Q: The target is the Domain of unknown function DB domain-containing protein from Ascaridoidea.

Target sequence: MWLILNAIGFVALLSRTSLAATANQKLRMCCRKSPEADRECRRHFCNFDILHQGSVFPFLAMCLNRGDTVSKMWDCVSSRADHTTCCAASGVMPHCMPYCNAVNAVPTDILKYGICIGQFNQIRDCFRAYLEWHPNFKSDI

Starting minibinder: EEDLLEVLERLPDPDPGNLDRQYQEFIERMEGLMAMYRRKGDWEMLDNARILRDIGRAQLAARRAAA

In silico complex, binder last:
Amino acid sequence: MWLILNAIGFVALLSRTSLAATANQKLRMCCRKSPEADRECRRHFCNFDILHQGSVFPFLAMCLNRGDTVSKMWDCVSSRADHTTCCAASGVMPHCMPYCNAVNAVPTDILKYGICIGQFNQIRDCFRAYLEWHPNFKSDI
Amino acid sequence: EEDLLEVLERLPDPDPGNLDRQYQEFIERMEGLMAMYRRKGDWEMLDNARILRDIGRAQLAARRAAA
């Protein structure tokens, strides 16, 4: 009895020391709370290490035509926050700032915004850096 | 020879009065990249160019259906 109570307290303490979620954990939690987004898309691409310039193409191929999937996943990735200061410091061109100001809907027009694929990593790094220190908009914590 | 990202950086600004032609030109540019990457055996970049071509085709078709 006495040793069991100490083991429970030790587990609770370890859980407290790991309560600080990483950017990836916050992204995964937000995606799990977004059933409107396609399950396979969320399973494959809700990870900042997987989302990079080289993987944007298979992401678009799988997810662009699956209803609101890209829009809902973008909300999670961007935290619906304004990242224009970070993006400007990272050299993101003014034309691509709609991806950095995630208060607005994500642009999908390939003619207008295809140029922005080349700046994907700079924008992603701003999103990731924000989530390391802030809750996501769907994070209840 | 230009790679995929260099081609994307040089795309003309969209012109509302000429979008159908610009979509067709985009599709043709991606087809040119596909031929280049096929010659080089760069299968990943071939597939990336093919994906963008197919997106351009879908968006052009959607524009024409709405007209």

A: All structures and effects here are computed, not measured, with each outcome drawn from a comparison of predicted interfaces.

Q: What does E9D/P12A/P14Y do to the binder?

A: It is predicted to boost binding. In the loop after helix 1, Y14 keeps proline's contacts with target L111 and K112 and adds a hydrogen bond to target D109, which proline cannot donate. A12 now meets target I115, and D9 rests there as glutamate did. Binder L8 trades target I117 for I115, and binder Q22 reaches target L111. No single change can take the credit, but all three carry forward in the running best.

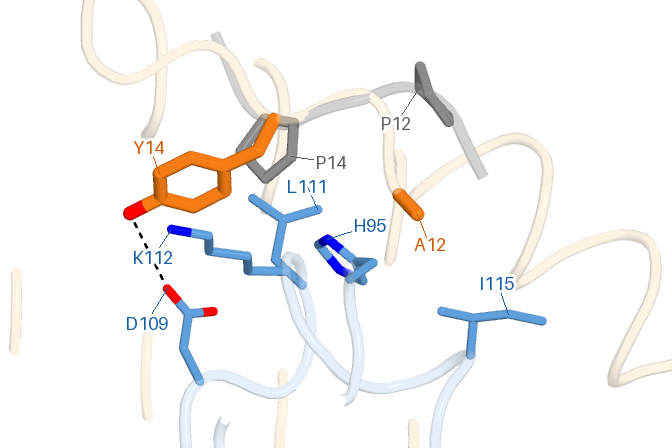
P14Y and P12A near target H95, D109, L111, K112 and I115, with old side chains gray, new ones orange and target residues blue. Each close-up shows one of several predicted models, with close polar atoms joined by dashes; the discussion ignores those that don't recur across predictions.

Q: What about Y14N in that loop?

A: It underperforms badly in silico, with no reliable placement on the target. Asparagine can form hydrogen bonds, but is probably too short to reach target D109 while covering L111 and K112 as tyrosine does. Y14 stays.

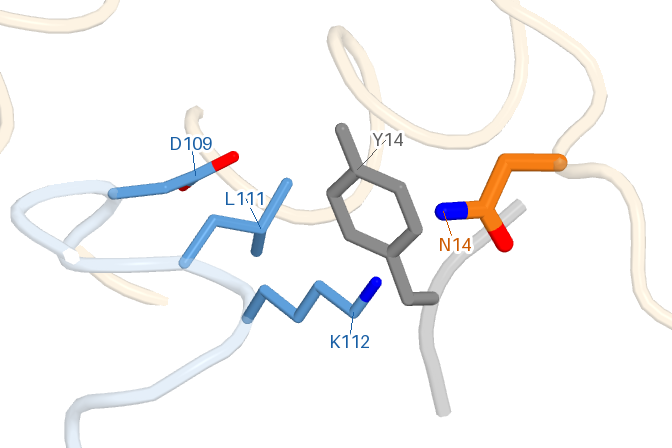
Y14N overlaid on the earlier pose, beside target D109, L111 and K112.

Q: How does D9R/N48H/G56A fare?

A: It comes out far behind in the prediction, and its position is uncertain. In the running best, D9 lies against target I115, while in helix 3, N48 meets target F57 and G56 grazes target I110. A reversed charge or the added bulk could be responsible, but the effects cannot be separated.

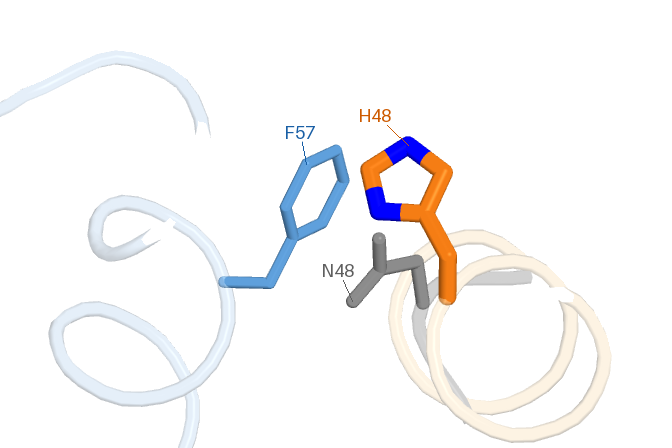
N48H superimposed on the earlier pose, next to target F57.

Q: And I55L, in helix 3?

A: This is predicted to diminish binding sharply, leaving no dependable pose. I55 fits among target L60, L64 and I110. Leucine is equally large and similarly greasy but branches farther from the backbone, so this hydrophobic patch seems sensitive to shape.

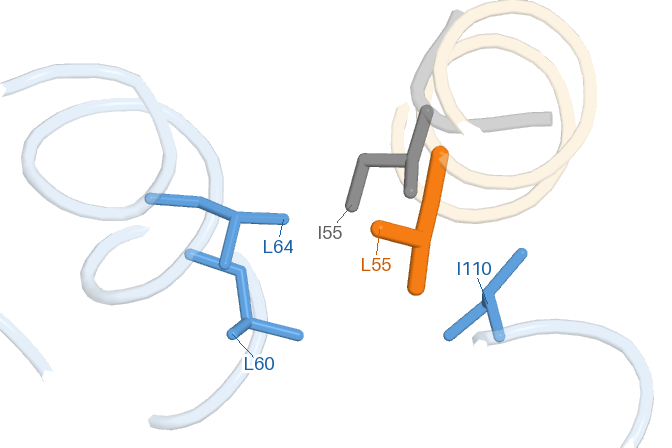
I55L placed on the earlier pose, among target L60, L64 and I110.

Q: What happens with I55Y?

A: It also falls far behind in the prediction, without a settled arrangement. Tyrosine would bring a broad ring and a polar hydroxyl to the same nonpolar patch. Both replacements suggest a close fit around isoleucine, which stays.

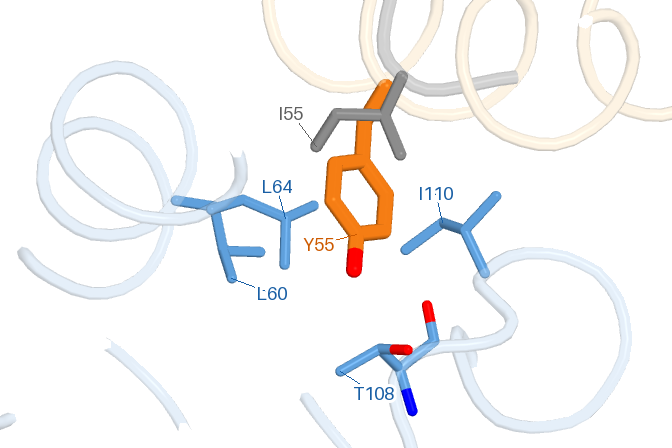
I55Y overlaid on the earlier pose, near target L60, L64, T108 and I110.

Q: What does L5W do in helix 1?

A: It outperforms the running best in silico and is kept. Leucine contacts only target G118, whereas tryptophan also reaches target F57 and I117. Glycine's lack of a side chain probably leaves room for the large ring to bridge to those hydrophobic neighbors.

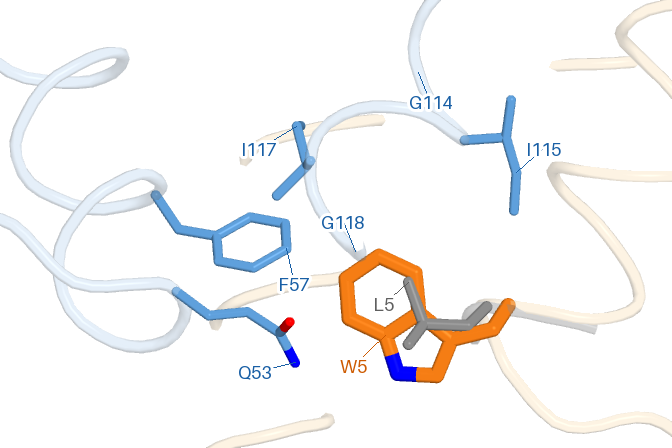
L5W with target Q53, F57, G114, I115, I117 and G118.

Q: How about L8V/A12W/Y14M?

A: The prediction puts it far behind and cannot place it reliably. Valine shortens the side chain lying on target G114 and I115. Tryptophan adds bulk where A12 only brushes target H95, L111, K112 and I115, and methionine cannot supply Y14's hydrogen bond to target D109. Any of these might contribute.

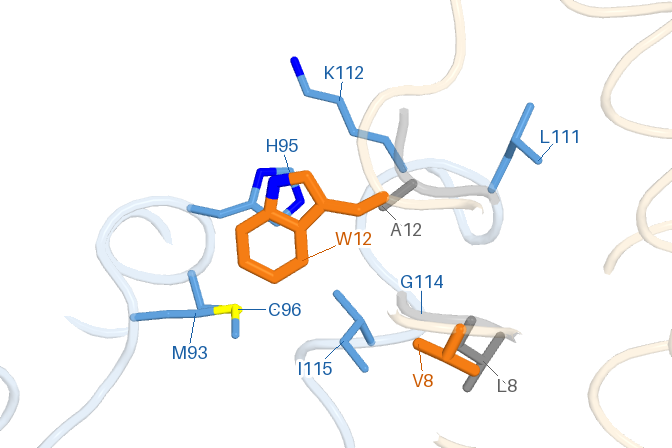
A12W and L8V on the earlier pose, with target M93, H95, C96, L111, K112, G114 and I115.

Q: And L8V/L11Y/N48F?

A: It underperforms by a wide margin in silico. V8 still meets target G114 and I115, Y11 rests on target L111, which leucine only grazed, and F48 touches target G54 as well as F57. However, the binder shifts and its L4 loses target F57. New local contacts need not improve the whole interface, and which change causes the loss is unclear.

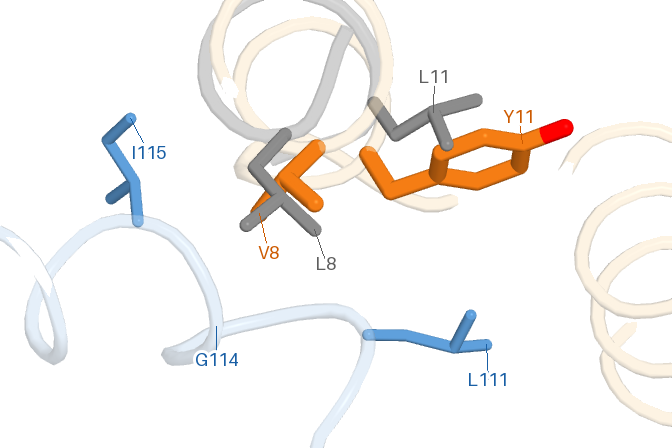
L8V and L11Y beside target L111, G114 and I115.

Q: What is the effect of L52I, in helix 3?

A: A large drop in binding is predicted, with no trustworthy pose. L52 spans target F57 and I110. Isoleucine branches nearer the backbone and may fit poorly between them. The binder thus favors leucine at 52 but isoleucine at 55, so these isomers are not interchangeable.

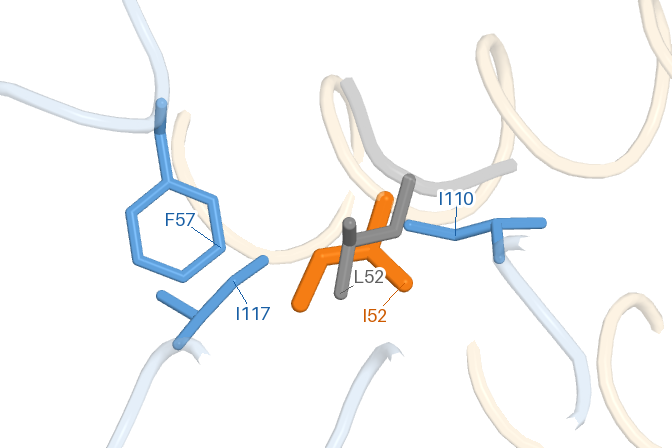
L52I superimposed on the earlier pose, near target F57, I110 and I117.

Q: What about W5L/L8Y/L52F?

A: It comes out well behind in the prediction, its placement unresolved. W5L undoes the change that reached target F57 and I117. Rings also replace L8, against target G114 and I115, and L52, against target F57 and I110. Crowding is plausible, though neither ring is tried alone.

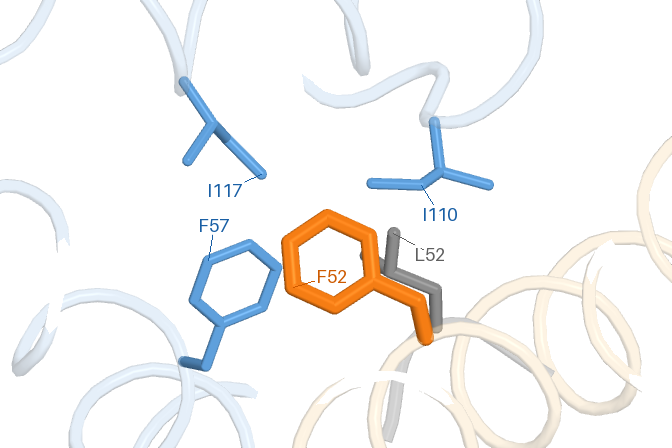
L52F overlaid on the earlier pose, with target F57, I110 and I117.

Q: How does F26Y, in helix 2, turn out?

A: It is predicted to diminish binding greatly, and no convincing pose emerges. F26 sits against target I110 and L111. The only addition is a hydroxyl, which may lack room or a polar partner on this greasy surface.

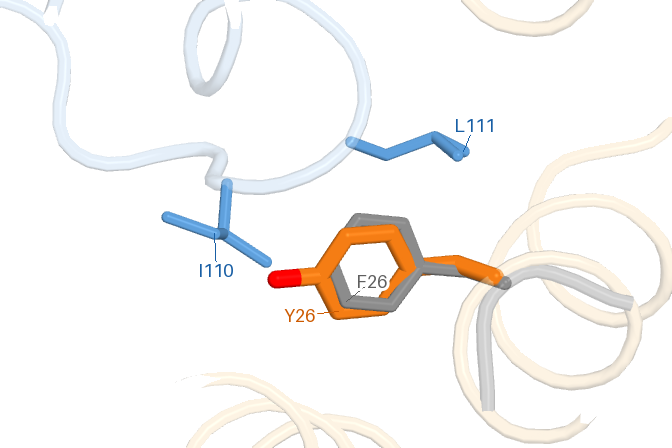
F26Y placed on the earlier pose, beside target I110 and L111.

Q: And G32E/N48H/A62R?

A: This design underperforms heavily in silico and has no reliable pose. Binder G32 and A62 make no lasting target contact, while N48 touches target F57. N48H appears in another losing design, making it a suspect, but the new charges could also disturb the binder's own structure.

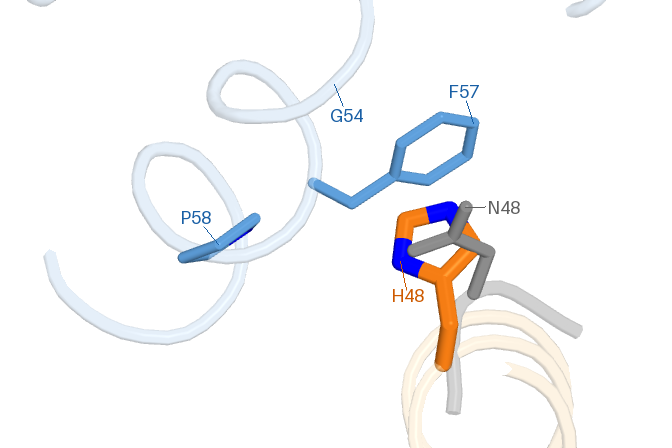
N48H on the earlier pose, near target G54, F57 and P58.

Q: What does Y14F do in the loop?

A: It lands far behind in the prediction. The binder moves, and F14 keeps no stable target contact. Removing the hydroxyl eliminates the hydrogen bond to target D109, which probably anchors the ring against L111 and K112. The starting proline manages without that bond, perhaps because it stiffens the loop.

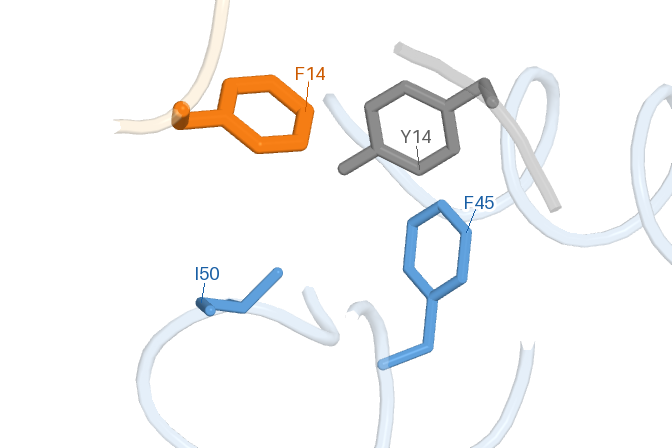
Y14F with the old binder overlaid on the new pose, showing target F45 and I50.

Q: What about F26E?

A: Binding is predicted to diminish steeply, with the binder's position left uncertain. Glutamate replaces the ring against target I110 and L111 with a charge that is costly to bury. Together with F26Y, this suggests the site favors a wholly nonpolar side chain.

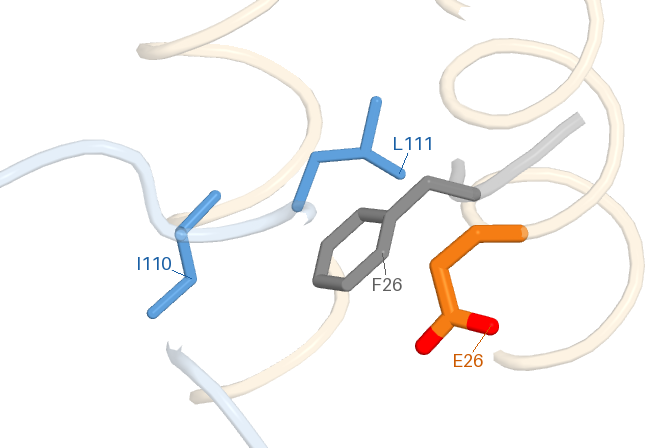
F26E superimposed on the earlier pose, next to target I110 and L111.

Q: How does L8F/Y23R/L52V fare?

A: It trails far behind in the prediction, with no dependable placement. F8 adds bulk at target G114 and I115, and V52 has less reach toward target F57 and I110. In helix 2, arginine replaces a tyrosine that hydrogen-bonds to target D109 and contacts L111. It could in principle pair with that aspartate, but its own effect is unknown here.

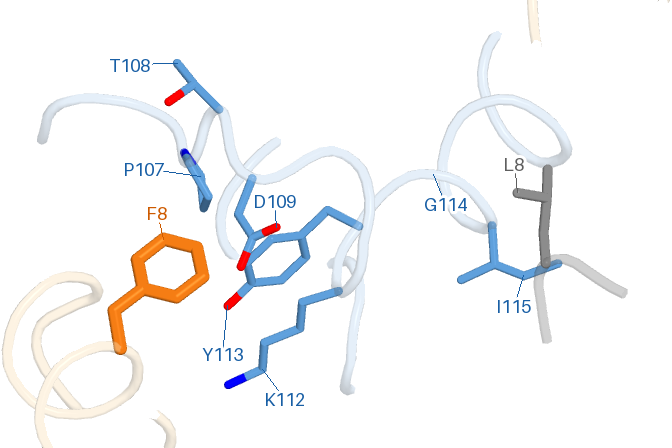
L8F on the earlier pose, with target P107, T108, D109, K112, Y113, G114 and I115.

Q: And L11F, in helix 1?

A: It comes out ahead in the prediction and joins the running best. Leucine only skims target L111, whereas phenylalanine lies against it, probably burying more nonpolar surface. Y11 made that contact too, but with other changes alongside, so its losing design does not rule out tyrosine here.

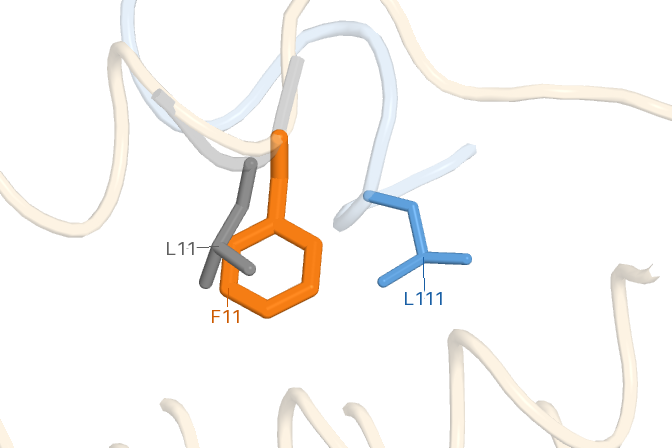
L11F beside target L111.

Q: What happens with L4A/L52V/Q59F?

A: It underperforms severely in silico, without a credible pose. Alanine and valine shrink side chains that meet target F57. In helix 3, Q59 touches target I110 and hydrogen-bonds to the backbone of target T108 and I110, bonds that phenylalanine cannot make. The blame cannot be divided, and none of these changes is kept.

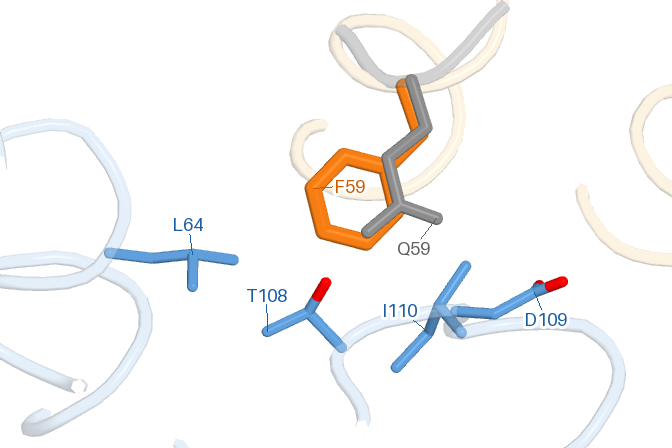
Q59F overlaid on the earlier pose, near target L64, T108, D109 and I110.

Q: Which design is best overall?

A: The one carrying L5W/E9D/L11F/P12A/P14Y. It far outperforms the start in silico, and its interface is predicted with confidence.

Final sequence: EEDLWEVLDRFADYDPGNLDRQYQEFIERMEGLMAMYRRKGDWEMLDNARILRDIGRAQLAARRAAA

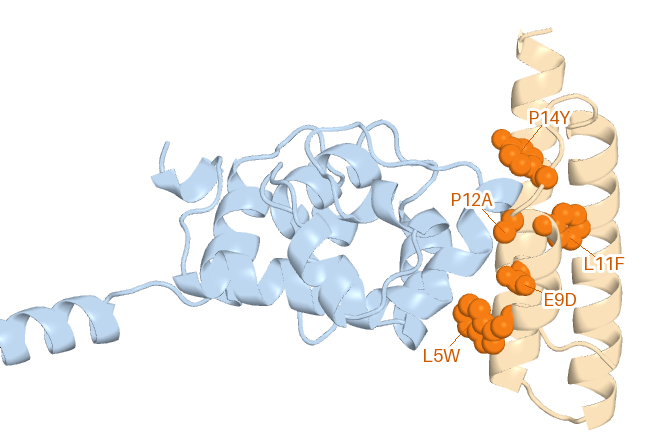
The whole final complex, with the target pale blue, the binder pale orange and side chains that differ from the start as orange spheres.

Q: What does this target want from a binder?

A: The predictions favor closely fitted hydrophobic side chains around target F57, I110 and L111. On the binder, that means a large ring at W5 reaching target F57, I117 and G118, and nonpolar rings at F11 and F26 against target L111. In helix 3, they favor leucine at 52, between target F57 and I110, and isoleucine at 55, among target L60, L64 and I110.

Polar anchors complete the modelled interface: binder Y14 and Y23 hydrogen-bond to target D109, and binder Q59 to the neighboring backbone. The evidence is clearest for Y14. Binder Y23, Q59, L4, L8 and N48 are changed only in combinations, so keeping them is a more tentative preference.

The predictions argue against removing the hydroxyl from Y14, adding polarity at 26, putting tyrosine at 55, or swapping leucine and isoleucine at 52 or 55. They favor larger rings at the lightly engaged positions 5 and 11, while preserving the shapes that already fit.